The target is a putative helix-turn-helix protein from Microcoleaceae, and the binder is an antibody Fv with a heavy chain (HC) and a light chain (LC). All structures and binding effects here are computed predictions, not measurements.

Target: MIEEENNQEVRRTTLSRQLREKAGLTREQLAAIIGDIAVSTLARWENNGVEPSMTRQQWHNFCRAVGVNFEDLPMVLSEKVLVA

Starting design: VH: QVQLVQSGAEVKKPGASVKVSCKASGYTFTDHQMHWVRQAPGQGLEWMGTIRPEFDVINYAQKFQGRVSMTRDTSTSTVYMELSSLRYEDTAVYYCARALKYETSGGLSMWVNALGYWGQGTLVTVSS VL: QSVLTQPASVSGSPGQSITISCTGTSSDFENSDYISWYQQHPGKAPKLMIYEVSERPSGVSSRFSGSKSGNTASLTISGLQAEDEADYYCFSYDSSDGSVFGGGTKLTVL

Predicted starting complex, target first:
Amino acid sequence: MIEEENNQEVRRTTLSRQLREKAGLTREQLAAIIGDIAVSTLARWENNGVEPSMTRQQWHNFCRAVGVNFEDLPMVLSEKVLVA
Amino acid sequence: QVQLVQSGAEVKKPGASVKVSCKASGYTFTDHQMHWVRQAPGQGLEWMGTIRPEFDVINYAQKFQGRVSMTRDTSTSTVYMELSSLRYEDTAVYYCARALKYETSGGLSMWVNALGYWGQGTLVTVSS
Amino acid sequence: QSVLTQPASVSGSPGQSITISCTGTSSDFENSDYISWYQQHPGKAPKLMIYEVSERPSGVSSRFSGSKSGNTASLTISGLQAEDEADYYCFSYDSSDGSVFGGGTKLTVL
């Protein structure tokens, strides 16, 4: 049986998940900082390949929470990235 | 250059509280998480929790829930750790430590789970 | 609670290579690169040696390297020197319990 288990590359997480975890935030904490967003919405962004969509104020709050400048973010946050 | 300067040694009795300060300089205080780590004599390192100064967001190690309080004063760039209901086993050196930020090749500055800068440590002795 | 298991001690002779292991049990540990390593000489604060599994901070000798396979991270010290004698700790984030240090490994240089 040639199972595609040789696809056991380092399990990658989405950039959105990495940003939150490396900031030391739970999804509940991040949702509270962003404002007016459900924890399940963050889970979809992080796990289900859903690109984040937020208001201008929510993006500001997100970027402050995870410690990045908005203009420095890559255009796609929902792709899984290889952890360096 | 980043510096973390902690308050001086303390001697406390069982049941008392202690509040250790950590004054940060050489960076934008609100941009980085601060961790507290302790080490009892002859023992390993023990993580106590983190505070995120900008949002006053705090995560405590489960062992210390209910006894530890971490606060900050952004006007003096200082974080505090208060441990209450002290016991003899709380005798330890208490460290503050700042997490790193890493800049990717694309210019994105991200935190990493690494304690790059450490205070000098504060000995807290609990004795009768 | 998450536990990072390290051997209590390791030893080596000058010029040899040694490896210190750090084994976690959670899927977050297995699937992530949130691992860092610290050196501590007696009476001193810990010093960051490796972060993100294998990255060296500026000023850390290339004799120190890190790797990870499955649920075990490794710190390797090549060209062992007397001043490498110290305690070594791994450190990781865990989504359920926050961050945790390994129990520490005393390295003796014989």
């Amino acid at each position: 049986m040639i199972e595609e288990e040789n696809n056991q590359e380092v399990r990658r997480t989405t950039l959105s998940r990495q940003l939150r975890e490396k900031a030391g935030l739970t999804r509940e904490q991040l949702a509270a900082i962003i404002g007016d967003i459900a924890v399940s919405t963050l889970a979809r962004w992080e796990n289900n390949g859903v690109e984040p969509s937020m208001t201008r104020q929510q993006w500001h709050n997100f970027c402050r929470a995870v410690g990045v400048n908005f203009e420095d973010l890559p255009m796609v946050l929902s792709e899984k990235v290889l952890v360096a | 250059q980043v510096q973390l300067v902690q308050s001086g040694a303390e001697v406390k009795k069982p049941g008392a509280s202690v509040k250790v300060s950590c004054k940060a300089s050489g960076y934008t205080f609100t941009d980085h998480q601060m961790h507290w780590v302790r080490q009892a004599p002859g023992q390993g390192l023990e993580w106590m929790g983190t505070i995120r100064p900008e949002f006053d967001v705090i995560n405590y190690a489960q062992k210390f829930q209910g006894r530890v309080s971490m606060t900050r004063d952004t006007s003096t760039s200082t974080v505090y750790m208060e441990l209450s209901s002290l016991r003899y086993e709380d005798t330890a050196v208490y460290y503050c430590a700042r997490a790193l930020k890493y800049e990717t090749s694309g210019g994105l500055s991200m935190w990493v789970n690494a304690l790059g800068y450490w205070g000098q440590g504060t000995l807290v002795t609990v004795s009768s | 609670q998450s536990v990072l298991t390290q051997p209590a001690s390791v030893s080596g002779s000058p010029g040899q290579s040694i490896t210190i292991s750090c084994t976690g049990t959670s899927s977050d540990f297995e699937n992530s690169d949130y691992i860092s390593w610290y050196q501590q000489h007696p009476g001193k604060a810990p010093k960051l040696m490796i972060y993100e599994v294998s990255e060296r901070p500026s000023g850390v000798s290339s004799r120190f390297s890190g790797s990870k396979s499955g649920n075990t991270a490794s710190l390797t010290i090549s060209g062992l020197q007397a001043e490498d004698e110290a305690d070594y700790y791994c450190f990781s984030y865990d989504s359920s319990d926050g961050s945790v240090f390994g129990g520490g490994t005393k390295l003796t240089v014989l």

Numbering runs sequentially along each chain, not by an antibody scheme. Residues tagged HC or LC are the binder's, and untagged ones are the target's.

The starting design sits across the target's helix around K22, the loop that follows it, and a second stretch from R64 to L73. From CDR-H3, HC L108, HC M110 and HC W111 cover a largely nonpolar surface that includes L15, L19, A23, V66 and V68. From CDR-H2, HC F55 rests against I33, R64 and A65, while HC E54 forms a salt bridge with R64. On the other side, LC Y34 hydrogen-bonds to E21 and LC E52 pairs with K22. This is the first template, the best design so far, against which a mutant is judged.

## Mutant 1: CDR-H1

HC Q33->S would impair recognition of the target. True?

Prediction: Not true; recognition improves.

The glutamine lies against A23 and hydrogen-bonds to the backbone of K22 and A23. Serine is much shorter and only grazes A23. Losing those bonds does not explain a gain, though a smaller residue may relieve crowding here. HC S33 goes into the template.

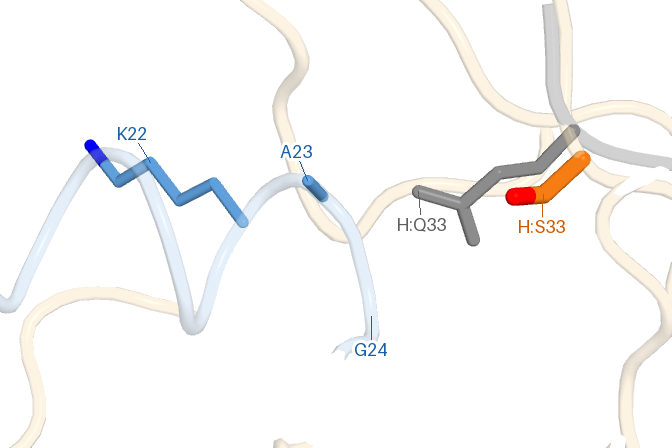
HC Q33->S beside target K22, A23 and G24, with the old side chain gray, the new one orange and the target's residues blue. In every panel, a dashed line is a polar contact in that particular model; the discussion ignores those that don't recur across predictions.

## Mutant 2: CDR-H2, CDR-L1 and CDR-L3

Does HC R52->Y + LC E30->R + LC N31->D + LC Y93->F make this binder stickier to the target?

Prediction: No, less sticky.

In the template, HC R52 hydrogen-bonds to the backbone of R64 and A65, LC E30 and LC N31 touch R11, and LC Y93 leans on E21. The mutant has no reliable modelled pose, so its contacts are unknown. An arginine at LC 30 could repel R11, but no single edit can be blamed. The template stays.

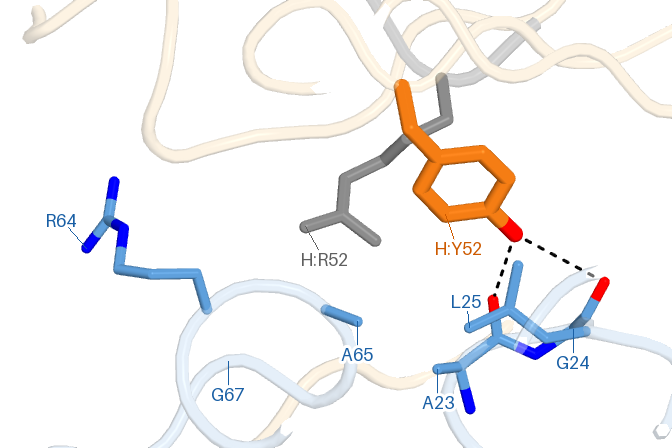
HC R52->Y with target A23, G24, L25, R64, A65 and G67.

## Mutant 3: Across the light chain

Before LC N31->F + LC E52->P + LC Y93->D + LC S95->E goes on the order sheet, does it hurt binding?

Prediction: Yes, binding suffers badly.

The model cannot place this mutant with confidence. Proline at LC 52 gives up the salt bridge with K22, and aspartate at LC 93 puts a negative charge where a ring met the acidic E21. Either could be costly, as could the bulk replacing LC N31 beside R11. LC S95 has no steady contact to lose. Nothing is kept.

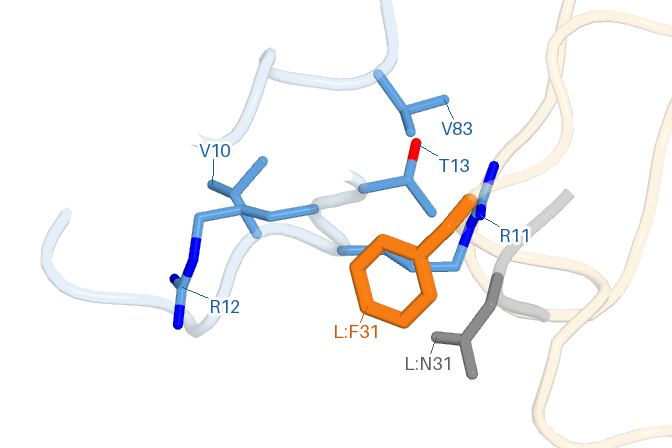
LC N31->F, laid onto the template's pose, near target V10, R11, R12, T13 and V83.

## Mutant 4: CDR-H2, CDR-H3 and CDR-L1

HC R52->Y + HC W111->Y + HC N113->Q + LC D33->S would impair recognition of the target. True?

Prediction: Not true; recognition improves greatly.

HC Y52 trades arginine's bonds to the R64 and A65 backbone for bonds to the A23 and G24 backbone, and lays its ring against A23 and L25. HC Y111 covers much of what tryptophan did, giving up K22 but adding A65 and a backbone-to-backbone hydrogen bond with V66. HC Q113 reaches the backbone of A23, where the shorter asparagine had no steady contact. LC S33 hydrogen-bonds to K22, whereas aspartate rested on V83. Elsewhere, HC D31 gains a salt bridge with R64.

Small residues such as alanine and glycine leave their backbone accessible, which plausibly suits these polar side chains. The credit belongs to the set, especially as HC R52->Y also appears in unsuccessful mutant 2. All four edits enter the template.

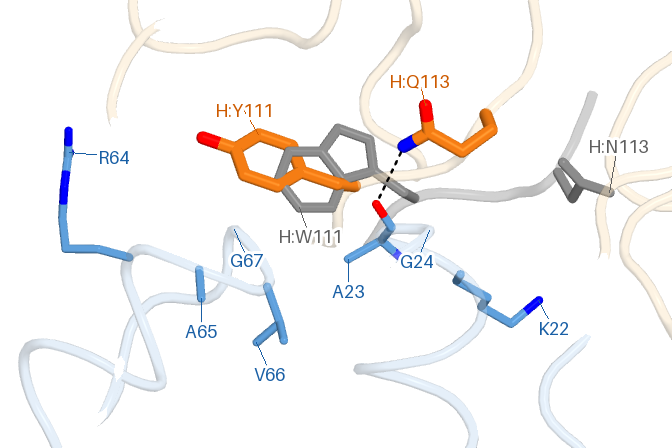
HC W111->Y and HC N113->Q with target K22 to G24 and R64 to G67.

## Mutant 5: CDR-L3

Does LC S95->V make this binder stickier?

Prediction: No, less sticky.

In this template LC S95 touches G24 and L25, and valine extends that contact to T26. Meanwhile, HC D31 loses its salt bridge with R64, and HC Y52 lets go of A23 and bonds to the A65 backbone. Those shifts may outweigh the added packing. The template keeps serine.

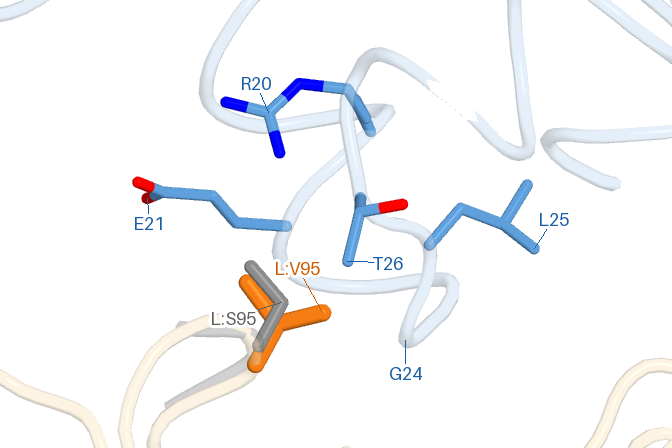
LC S95->V beside target R20, E21, G24, L25 and T26.

## Mutant 6: CDR-H2, CDR-H3 and CDR-L2

Would ordering HC I58->V + HC L108->D + HC S109->A + LC E52->K be a setback for binding?

Prediction: Yes, a large one.

No dependable pose emerges. HC L108 normally sits against V68, D72 and L73, so aspartate would bring a charge to nonpolar side chains and to another acid. Lysine at LC 52 would turn the attraction to K22 into repulsion. These look likelier causes than the edits to HC I58 and HC S109, which only brush the target. The template is unchanged.

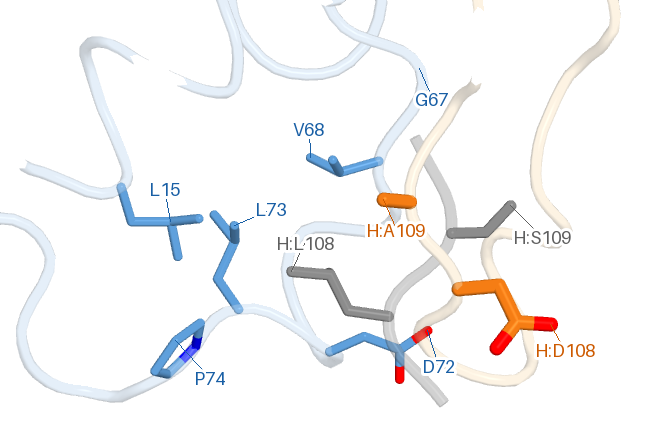
HC L108->D and HC S109->A, laid onto the template's pose, with target L15, G67, V68, D72, L73 and P74.

## Mutant 7: Positions around E21 to L25

HC Y52->A + LC S33->Y + LC Y34->F + LC S95->P would impair recognition. True?

Prediction: True, recognition is severely impaired.

The pose becomes uncertain, so only the template's contacts offer clues. Alanine removes the HC Y52 ring from A23 and L25, phenylalanine lacks the hydroxyl that LC Y34 offers E21, and a bulky ring replaces the serine bonded to K22. Proline may also reshape CDR-L3 beside G24 and L25. The loss could have several sources, and none of the edits is kept.

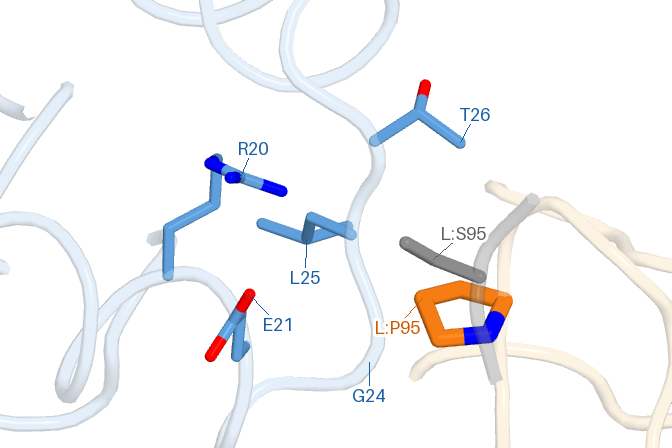
LC S95->P with target R20, E21, G24, L25 and T26.

## Mutant 8: CDR-H2, CDR-H3 and CDR-L3

Is the binder stickier with HC F55->L + HC G107->F + HC Y111->F + LC S95->P?

Prediction: No, far less sticky.

Here too the placement is unreliable. Leucine offers less surface to I33, R64 and A65 than HC F55 does, and HC Y111 loses its hydroxyl beside A65 to G67. Replacing HC G107, at the fringe of D72, adds bulk and restricts the loop, while proline constrains CDR-L3. Their separate effects are unknown, and the template stands.

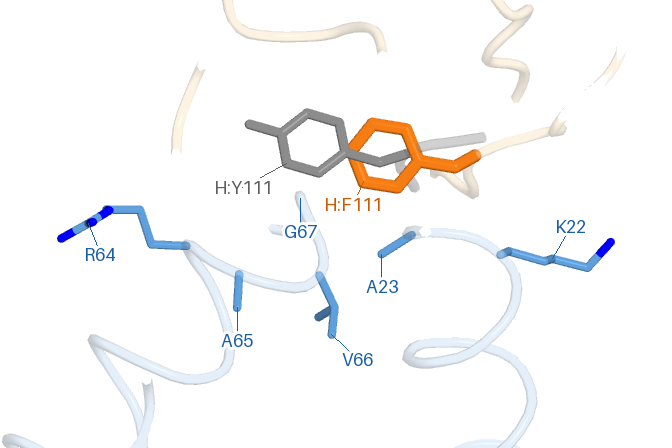
HC Y111->F with target K22, A23 and R64 to G67.

## Mutant 9: CDR-H2

Before HC Y52->V goes on the order sheet, does it hurt binding?

Prediction: Yes, binding suffers greatly.

Tyrosine bonds to the backbone of A23 and G24 and covers A23 and L25. Valine makes only glancing contact with L25, and HC Q113 slips from A23 toward G24. This lone edit shows that the position matters. It probably needs reach and a hydrogen-bonding tip, which both tyrosine and the original arginine have and valine and alanine lack. Tyrosine stays.

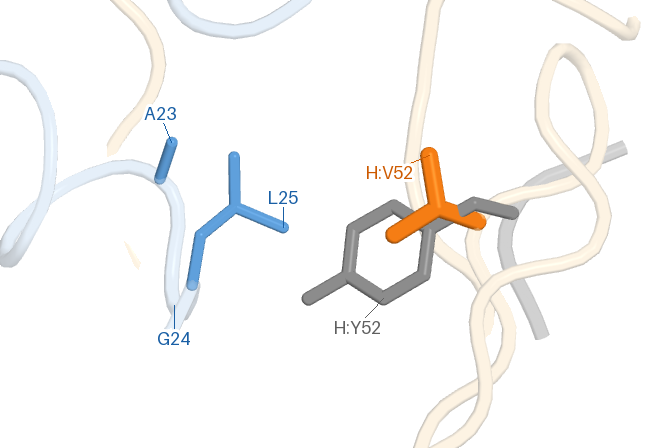
HC Y52->V beside target A23, G24 and L25.

## Mutant 10: CDR-H2, CDR-H3 and CDR-L1

HC F55->L + HC N59->D + HC Y111->D + LC S32->G would impair recognition. True?

Prediction: True, and by a wide margin.

The mutant finds no convincing pose. HC N59 hydrogen-bonds to Q29 and the G24 backbone, and aspartate cannot donate such bonds as an amide can. At HC 111, a short acid replaces the ring over A23 and V66, and HC 55 loses its ring as well. These seem more consequential than editing LC S32, which has no steady contact. The template carries on.

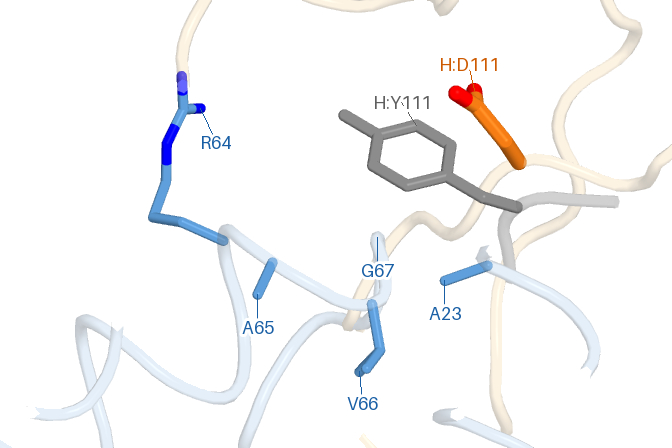
HC Y111->D, laid onto the template's pose, with target A23 and R64 to G67.

## Mutant 11: CDR-H1, CDR-H3, CDR-L1 and CDR-L3

Does HC S33->Q + HC K101->R + LC F29->I + LC S95->V make the binder stickier?

Prediction: Yes, stickier.

The restored HC Q33 bonds to the A23 backbone, where serine had no steady contact. HC R101 keeps lysine's bond to the G67 backbone, LC V95 adds T26 to G24 and L25, and LC 29 makes no lasting contact before or after. HC Y52 moves from A23 to the backbone of R64 and A65, and HC D31 loses its salt bridge.

Similar shifts accompany the loss in mutant 5, so the contacts do not fully explain this gain. Glutamine at HC 33 and valine at LC 95 each lose an earlier one-edit comparison, which suggests that their value depends on context or that the other edits compensate. All four join the template.

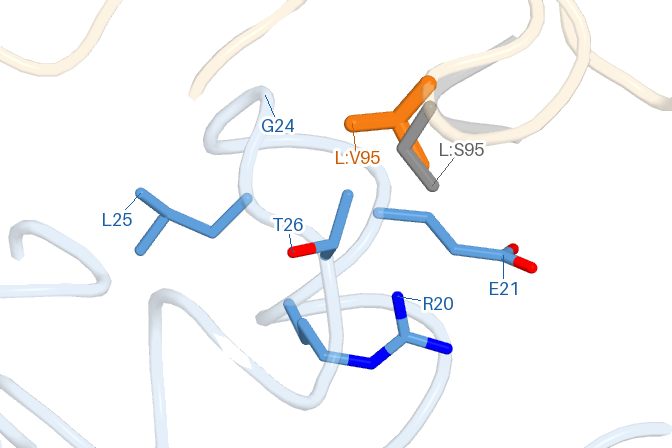
LC S95->V with target R20, E21, G24, L25 and T26.

## Mutant 12: CDR-H1, CDR-L1 and CDR-L3

If HC Q33->F + LC S32->V + LC S33->Y + LC V95->I is ordered, does binding suffer?

Prediction: Yes, heavily.

HC F33 touches A23 but cannot replace glutamine's hydrogen bond. LC S33, which in this template bonds to R11 and the A84 backbone, becomes a tyrosine that merely rests against R11 and V83. LC I95 keeps G24 but loses L25 and T26, and LC V32 loses serine's faint contacts. LC E30 gains a salt bridge with R17 but comes close to the like-charged E21. Trading hydrogen bonds for bulk is a plausible cause. The template is retained.

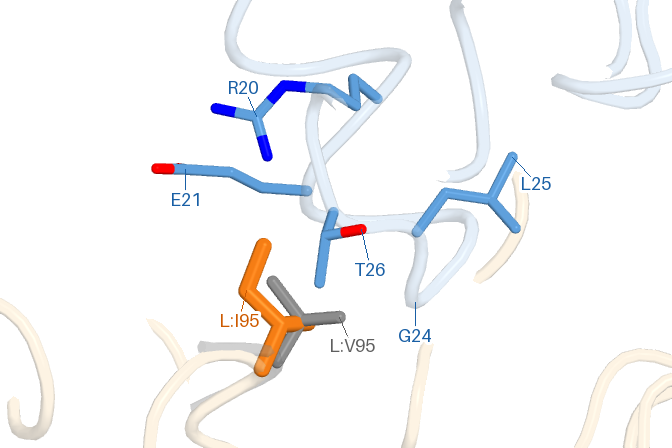
LC V95->I beside target R20, E21, G24, L25 and T26.

## Mutant 13: CDR-H1

HC D31->R would impair recognition. True?

Prediction: Not true; recognition stays about steady.

HC D31 no longer pairs with R64 in this template, and arginine finds no steady partner either. That is probably why reversing the charge matters so little. Aspartate stays.

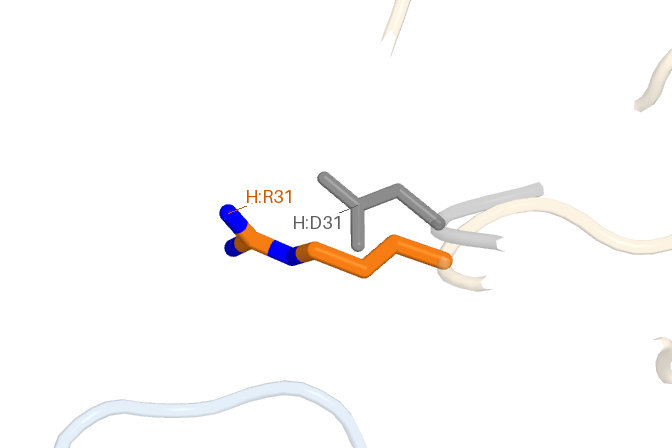
HC D31->R, with no target residue close enough to be drawn.

## Mutant 14: CDR-H2, CDR-L1 and CDR-L3

Does HC V57->L + LC N31->G + LC Y34->F + LC V95->I make the binder stickier?

Prediction: No, much less sticky.

LC F34 still lies against E21 and K22, but the hydrogen bond to E21 is gone. HC L57 keeps Q29 and loses L25. LC G31 preserves the backbone bond to R11, and LC I95 adds E21 to valine's contacts. The missing hydroxyl and the lost L25 contact are reasonable suspects, though neither is tested alone. The template holds.

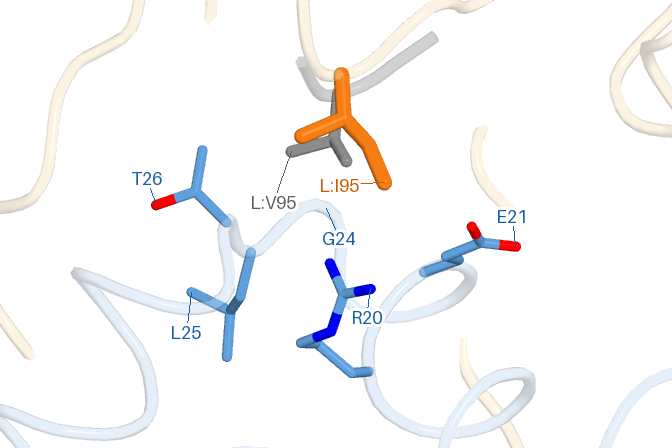
LC V95->I with target R20, E21, G24, L25 and T26.

## Mutant 15: CDR-H2, CDR-H3 and CDR-L1

Before HC N59->F + HC L108->F + LC S32->A + LC Y34->H goes on the order sheet, does it hurt binding?

Prediction: Yes, binding suffers badly.

The model gives no trustworthy pose. Phenylalanine at HC 59 cannot make asparagine's bonds to G24 and Q29, and at HC 108 it may be too large for the space by L15, V68 and D72. Histidine at LC 34 may fall short of E21, while LC S32 has little contact to lose. The edits are dropped.

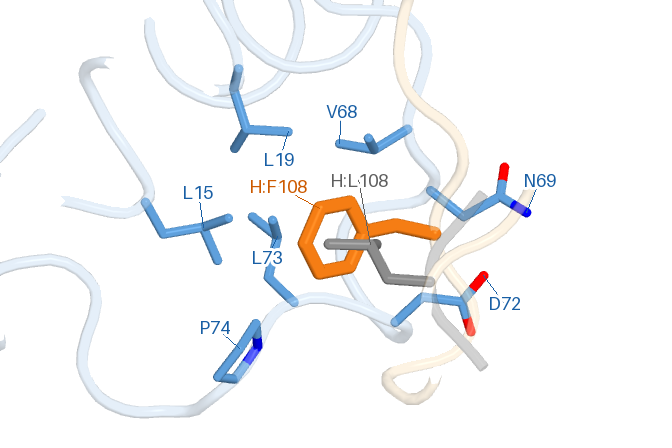
HC L108->F, laid onto the template's pose, with target L15, L19, V68, N69, D72, L73 and P74.

## The best design

Mutant 11 is the best overall, with a confidently modelled interface and far better predicted binding than the start. Its net edits are HC R52->Y + HC K101->R + HC W111->Y + HC N113->Q + LC F29->I + LC D33->S + LC S95->V.

Final design: VH: QVQLVQSGAEVKKPGASVKVSCKASGYTFTDHQMHWVRQAPGQGLEWMGTIYPEFDVINYAQKFQGRVSMTRDTSTSTVYMELSSLRYEDTAVYYCARALRYETSGGLSMYVQALGYWGQGTLVTVSS VL: QSVLTQPASVSGSPGQSITISCTGTSSDIENSSYISWYQQHPGKAPKLMIYEVSERPSGVSSRFSGSKSGNTASLTISGLQAEDEADYYCFSYDVSDGSVFGGGTKLTVL

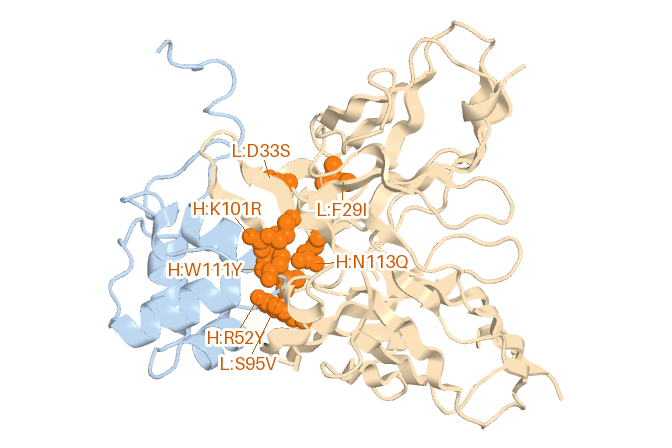
The whole final complex, with the target pale blue, the binder pale orange and the side chains that differ from the start as orange spheres.

## What this target wants

The predictions favor a binder that combines nonpolar packing with hydrogen bonds to the exposed backbone at K22 to G24 and R64 to G67. The clearest case is HC 52, where tyrosine supplies both and valine fares far worse. Around it, the favored design has amides at HC 33, HC 59 and HC 113, and a long basic side chain at HC 101 reaching G67. Rings at HC 55 and HC 111, with HC V57, HC L108 and HC M110, cover the nonpolar surface.

The charged residues are met by complementary partners: HC E54 for R64, LC E52 for K22, the LC Y34 hydroxyl for E21, and the small, polar LC S33 near R11. The choices between serine and glutamine at HC 33, and serine and valine at LC 95, appear to depend on the rest of the design, while HC 31 tolerates a charge reversal.

The predictions disfavor sets of edits that put acids at HC 108 or HC 111, remove the acid facing K22, strip the hydroxyl from LC 34, or put bulky rings in place of hydrogen-bonding side chains. Those warnings come from combined edits, so each is less certain than the case for keeping tyrosine at HC 52.